The target was beta-hydroxyacyl-ACP dehydratase from Gammaproteobacteria.

Target sequence: MTVWCKTAEPFANDHPCLAGHFPGNPIVPGTLILDRVIELLEHHLTEFSINEIITAKFMQPLLPEQGFKLRAEVKPGQISFECVVDDQTITAGKLAYIESGSNL

Starting minibinder sequence: LDEEDAVPVEVRYRRRGNVSTLTLFFRLKDGEEPAYAVVLRLEEVGGRRIPEFRMLPVSELNQ

Modelled complex:
């Protein structure tokens, strides 16, 4: 098993996908959080291509300009992940992947 | 729609070539079935990721 930790940069308060979501009270949509998770994992695990979200849970909202830490555990065919802000897990889930080549 | 009063109940992810689509389905606090969805469609063109963000009733999804 591999444990992996990365820090995700905050979404800017003026991010285009936040427009019209809740003027004056923006919250990062769960779709953006999951997209960022997939982006981070594929960027750093270049032999993996994520092709399915198996589960996702959203425990707390992510505010604009909050960054999060990404912790991941890689298993055969599956990645478990947690997004953490101030030692609190805000999002967790499991992803399926295809491995195109390996030096693991 | 007020996302603060909505509870996510299902997530779907699909990738076809240079397009990925991420859909979250929500129920209202008073409901038991999904009422609307938030869809993030990302298209990669020339190394850029172009987002399209939509919020629509589940009855309008064509999946």
């Amino acid at each position: 098993m591999t444990v992996w930790c990365k820090t995700a940069e905050p979404f800017a308060n003026d991010h285009p996908c936040l427009a019209g979501h809740f003027p004056g009270n923006p919250i990062v949509p769960g779709t953006l959080i999951l997209d960022r998770v997939i982006e981070l994992l594929e960027h750093h695990l270049t032999e993996f291509s994520i092709n399915e979200i198996i589960t996702a849970k959203f425990m707390q909202p992510l505010l604009p300009e909050q960054g999060f830490k990404l912790r991941a555990e890689v298993k055969p065919g599956q990645i478990s992940f947690e997004c953490v802000v101030d030692d609190q897990t805000i999002t967790a889930g499991k992803l399926a992947y295809i491995e195109s080549g390996s030096n693991l | 729609l007020d996302e603060e009063d909505a509870v996510p109940v299902e997530v779907r992810y699909r990738r076809r070539g240079n397009v990925s689509t991420l859909t979250l389905f929500f129920r209202l606090k008073d409901g038991e079935e999904p009422a609307y969805a938030v869809v993030l469609r990302l298209e990669e063109v020339g190394g850029r990721r172009i987002p399209e963000f939509r919020m629509l009733p589940v009855s309008e999804l064509n999946q």

Nothing was measured: all structures and effects on binding were computed predictions.

The first design changed binder arginine 15 to histidine and leucine 24 to tryptophan, and predicted binding was impaired relative to the starting baseline. Arg15, on the first strand, had formed a salt bridge with target Glu42, while Leu24, on the second, had rested against target Gly30, Thr31, Leu34 and Phe58. The variant could not be placed reliably. A shorter, mostly neutral histidine may have lost the charge pair, or tryptophan may have crowded its site.

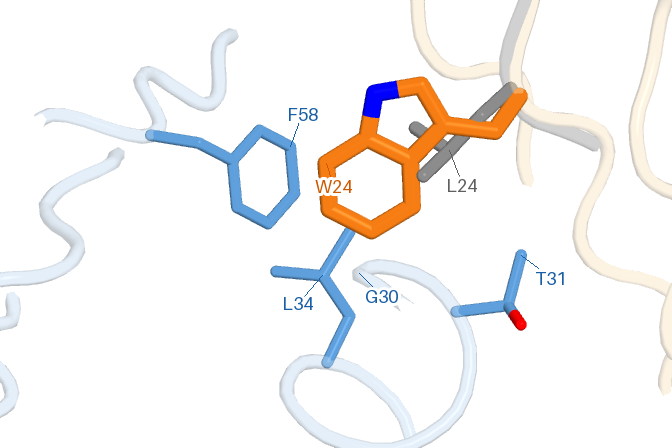
Leucine 24 to tryptophan, overlaid on the baseline pose, with the old side chain gray, the new one orange, and target Gly30, Thr31, Leu34 and Phe58 blue. Each close-up shows one of several predicted models, with close polar atoms joined by dashes; the discussion ignores those that don't recur across predictions.

With glutamate 3 changed to serine and leucine 42 to phenylalanine, the binder's modelled affinity appeared lower than the baseline's. Glu3, in the N-terminal loop, had touched target Phe22, and Leu42, on the third strand, had met target Asp35. No dependable pose emerged. An aromatic ring may have fitted poorly beside the aspartate, but the substitutions were not tested separately.

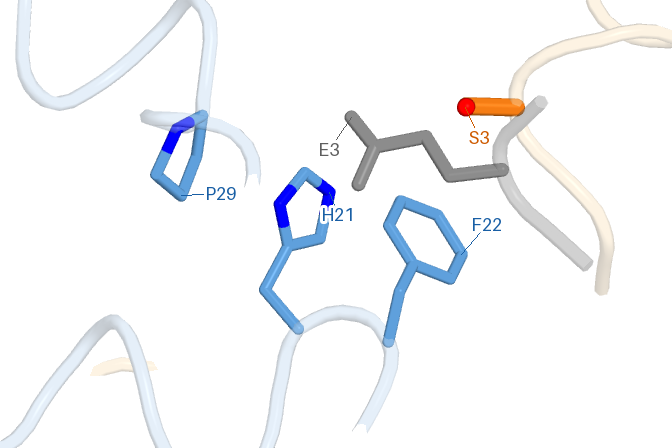
Glutamate 3 to serine, with target His21, Phe22 and Pro29.

For glutamate 3 to lysine together with methionine 55 to phenylalanine, the prediction was essentially unaltered binding. The first substitution reversed the charge beside target Phe22, and the second enlarged a fourth-strand residue that had only grazed target His21. The variant's placement was uncertain, so contacts could not explain the result, and the baseline was retained.

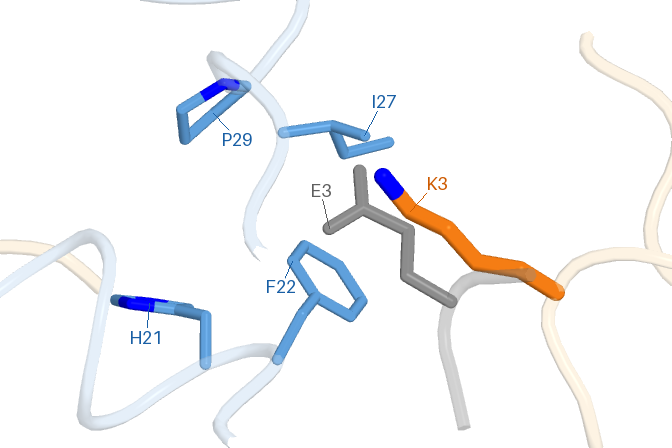
Glutamate 3 to lysine, with target His21, Phe22, Ile27 and Pro29.

When binder leucine 22 was changed to lysine and phenylalanine 53 to asparagine, computed binding deteriorated. Leu22, on the second strand, had lain against target Thr31, Leu34, Asp35 and Ile53, and Phe53, on the fourth, had covered target Cys17, His21 and Pro29. Both largely nonpolar contacts were probably ill served by polar replacements, although no reliable pose was available and neither substitution could be blamed individually.

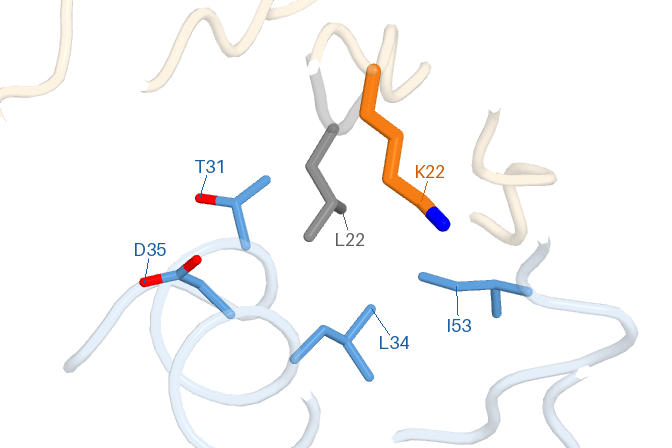
Leucine 22 to lysine, overlaid on the baseline pose, with target Thr31, Leu34, Asp35 and Ile53.

The design combining glutamate 3 to isoleucine with serine 59 to phenylalanine was predicted to bind about as tightly as the baseline. Binder Ile3 met target Phe22 as glutamate had, while loop position 59 made no lasting contact with either side chain. Elsewhere, binder Pro51 lost its contact with target Cys17. The added hydrophobic surface thus found no new partner, and neither substitution was kept.

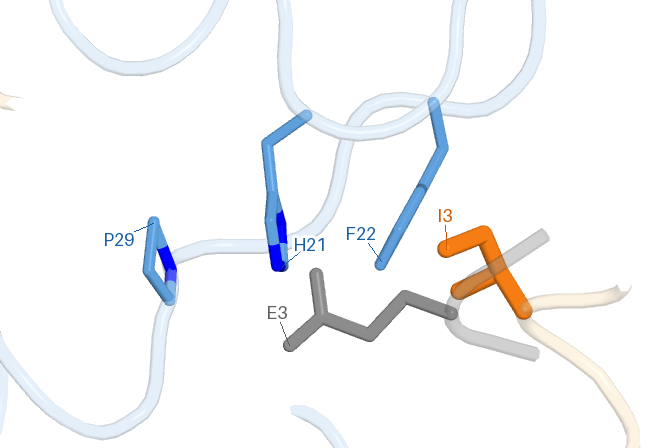
Glutamate 3 to isoleucine, with target His21, Phe22 and Pro29.

Changing binder glutamate 3 to leucine and methionine 55 to glutamine impaired predicted binding. The original residues had lain against target Phe22 and, marginally, His21, but the variant had no trustworthy pose. Since the similar isoleucine had been tolerated at position 3, the polar glutamine was a plausible cause, though not an isolated one.

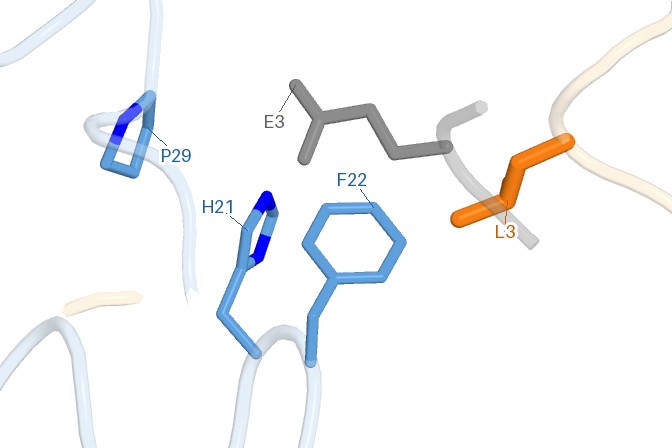
Glutamate 3 to leucine, with target His21, Phe22 and Pro29.

The modelled affinity of the phenylalanine 53 to tyrosine design seemed much the same as the baseline's. Binder Tyr53 still lay against target Cys17 and Pro29 but no longer against His21. Keeping the aromatic ring apparently preserved enough of the packing, while the hydroxyl brought no evident benefit. Phenylalanine was retained.

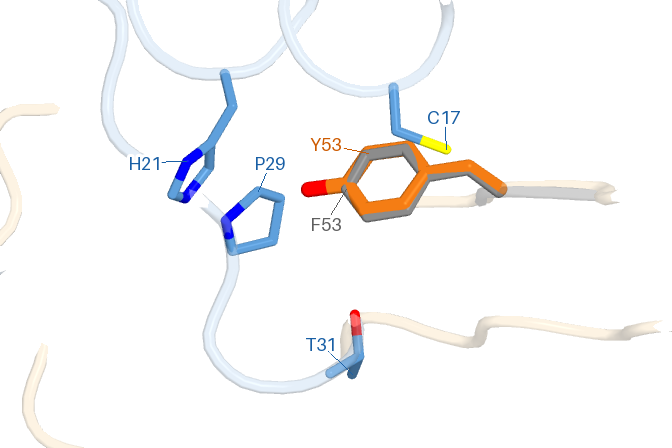
Phenylalanine 53 to tyrosine, with target Cys17, His21, Pro29 and Thr31.

For valine 38 to histidine, the calculation returned greatly improved binding. Val38, on the binder's third strand, had packed against target Thr31, whereas His38 only brushed target His21 and Thr31. Binder Met55 now settled onto target His21, and binder Leu24 lost its contact with target Thr31. The histidine's own light contacts did not explain so large a gain, which may have reflected a change in how the sheet sat on the target. This design became the baseline.

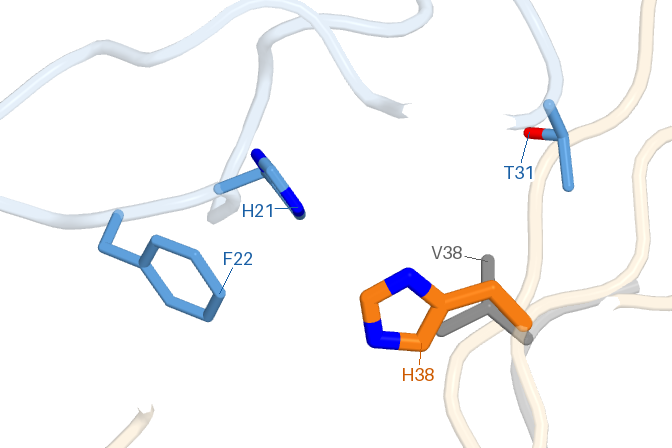
Valine 38 to histidine, with target His21, Phe22 and Thr31.

On changing glutamate 3 to tyrosine, predicted binding held steady. In the His38 baseline, binder Glu3 no longer made a persistent target contact, and tyrosine made none either. The ring apparently had nothing to rest on in this setting, and the substitution was not adopted.

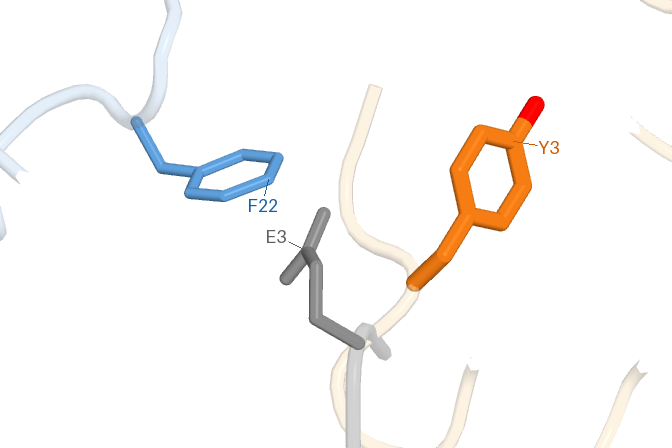
Glutamate 3 to tyrosine, with target Phe22.

The leucine 1 to isoleucine design formed a complex computed to be about as tight as the baseline's. Neither side chain engaged the target consistently from the binder's N-terminus, as suited a neutral exchange of isomers. Binder Arg49 gained packing against target Glu39, without evident benefit, and the baseline stood.

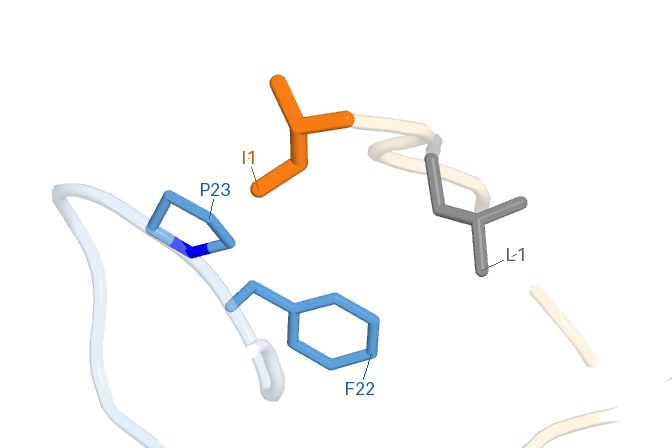
Leucine 1 to isoleucine, with the earlier binder overlaid on the new pose beside target Phe22 and Pro23.

The binder was next altered by changing leucine 40 to arginine, and a severe loss of predicted binding followed. Leu40, on the third strand, had nestled against Thr31, Leu32 and Asp35 of a target helix. Although arginine could in principle pair with that aspartate, the variant could not be positioned with confidence. The site probably required compact nonpolar packing and could not accommodate a long, charged side chain.

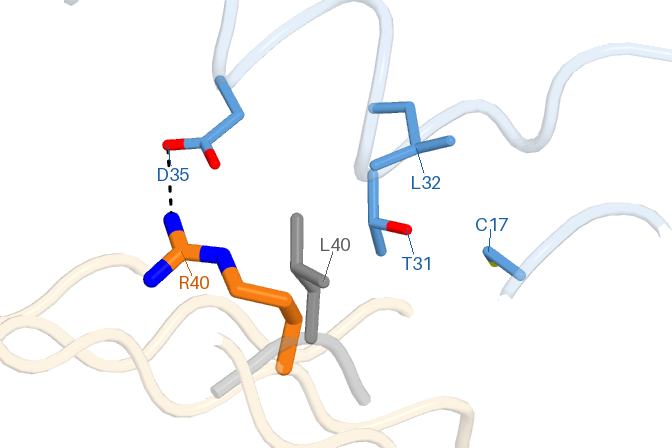
Leucine 40 to arginine, with target Cys17, Thr31, Leu32 and Asp35.

With glutamate 3 changed to tyrosine and leucine 22 to isoleucine, modelled affinity appeared higher than the baseline's. Binder Tyr3 now reached target Phe58, where glutamate had lacked a stable partner, and Ile22 kept leucine's contacts with target Thr31, Leu34, Asp35 and Ile53. Tyrosine alone had been neutral, so the gain presumably depended on the beta-branched isoleucine, by itself or in concert with the ring. Both substitutions were carried forward.

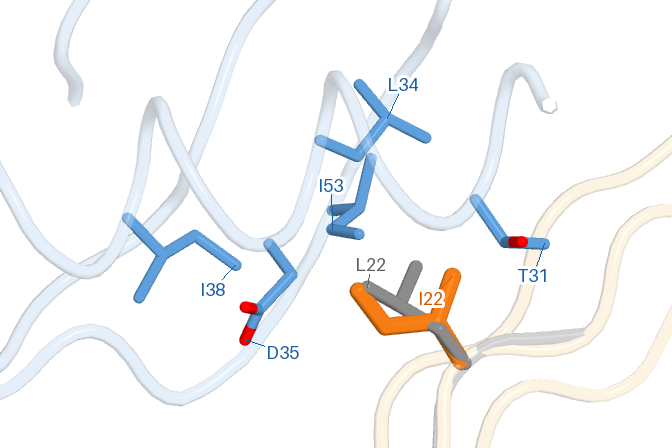
Leucine 22 to isoleucine, with target Thr31, Leu34, Asp35, Ile38 and Ile53.

The prediction for alanine 6 to leucine with leucine 42 to valine was much stronger binding. On the binder's first strand, Leu6 reached target Phe22, whereas alanine had made no sustained contact. The smaller Val42 only skimmed target Asp35, against which leucine had packed. Binder Asp2 also gained a hydrogen bond to target Asn25, while binder Val11 lost contact with target Thr55. Better coverage of the aromatic ring, less nonpolar bulk beside the aspartate, or both could have contributed. The pair entered the baseline.

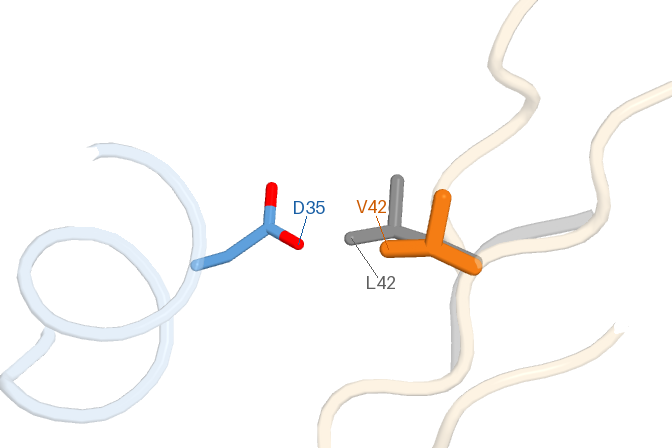
Leucine 42 to valine, with target Asp35.

When tyrosine 3 was changed to methionine, computed binding deteriorated. In this baseline, binder Tyr3 lay against target Phe22, Ile27 and Pro61, and methionine kept only the first of these. The hydrogen bond from binder Asp2 to target Asn25 disappeared, as did the contacts of binder Leu6 with target Phe22 and binder Leu24 with target Thr31. The broad, rigid ring seemed to anchor the N-terminal segment better than a flexible chain, and tyrosine was retained.

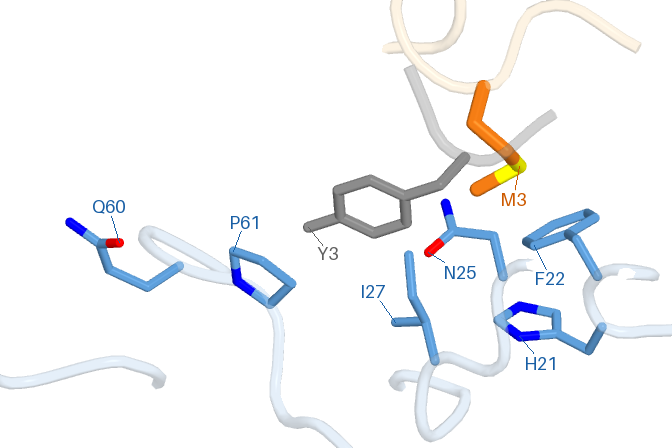
Tyrosine 3 to methionine, with target His21, Phe22, Asn25, Ile27, Gln60 and Pro61.

The isoleucine 22 to tyrosine design was expected to bind about as tightly as the baseline. Binder Tyr22 preserved the contacts with target Thr31, Leu34, Asp35 and Ile53, extended to Ile38 and hydrogen-bonded to Asp35, while binder Leu24 lost touch with target Thr31. The cost of accommodating a larger, partly polar group may have offset the new interactions. Isoleucine stayed.

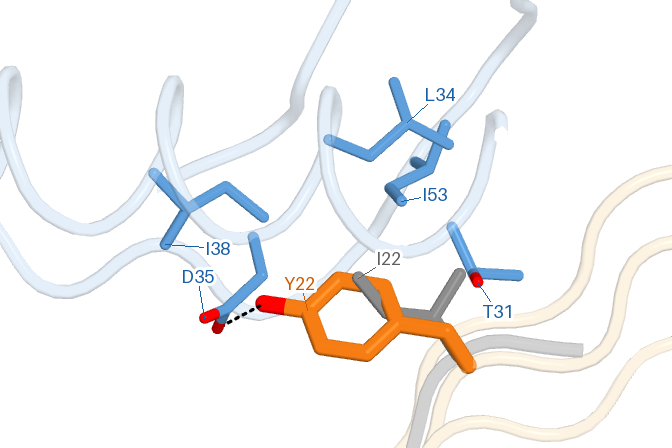
Isoleucine 22 to tyrosine, with target Thr31, Leu34, Asp35, Ile38 and Ile53.

Changing binder arginine 15 to phenylalanine and histidine 38 to leucine sharply impaired predicted binding. Arg15 had made a salt bridge with target Glu42 and a hydrogen bond to Ser49, and His38 had lightly touched target His21, Phe22 and Thr31. No credible pose was obtained. A phenylalanine side chain could supply neither polar interaction, and leucine removed a histidine that had earlier proved favorable, so either substitution could have caused the loss. Neither was kept.

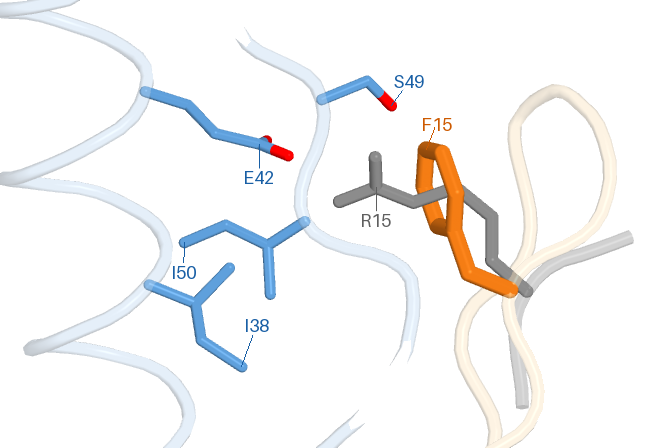
Arginine 15 to phenylalanine, overlaid on the baseline pose, with target Ile38, Glu42, Ser49 and Ile50.

The best design overall combined glutamate 3 to tyrosine, alanine 6 to leucine, leucine 22 to isoleucine, valine 38 to histidine and leucine 42 to valine. It ranked far above the start in predicted binding, and its interface was modelled with confidence.

Final sequence: LDYEDLVPVEVRYRRRGNVSTITLFFRLKDGEEPAYAHVLRVEEVGGRRIPEFRMLPVSELNQ

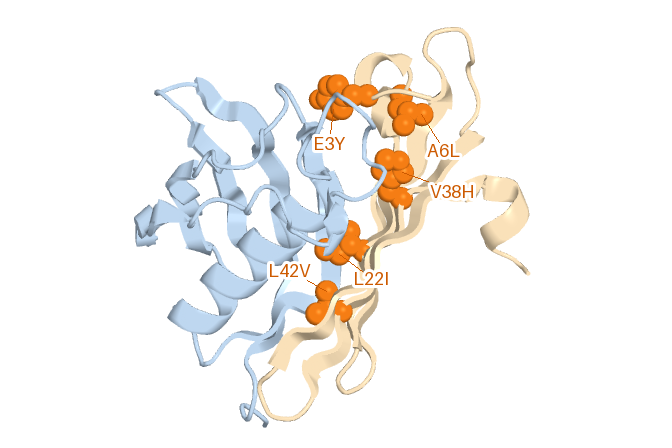
The whole final complex, with the target pale blue, the binder pale orange and the side chains that differ from the start as orange spheres.

The predictions favored a binder sheet with a nonpolar center, in which Ile22, Leu24 and Leu40 covered the target helix around Thr31 and neighboring Ile53 and Phe58. Binder Pro8, Val11 and Tyr13 extended this packing along the target strand, while Pro51, an aromatic residue at 53 and Met55 covered target Cys17, Gly20, His21 and Pro29. Binder Arg15 and Arg49 supplied positive charge, the former for target Glu42 and the latter for Asp35 and Glu39. Histidine at binder position 38 was the only substitution to give a large predicted gain by itself. Tyr3 and Leu6 were favored around target Phe22, as was valine at binder position 42, although Leu6 and Val42 were assessed only together.

The predictions argued most directly against arginine at binder position 40 and against exchanging an engaged Tyr3 for methionine. Paired substitutions also cautioned against replacing Arg15, placing tryptophan at 24, leucine at 38 or phenylalanine at 42, and combining lysine at 22 with asparagine at 53. Nonpolar substitutions at positions that did not reach the target offered no predicted advantage.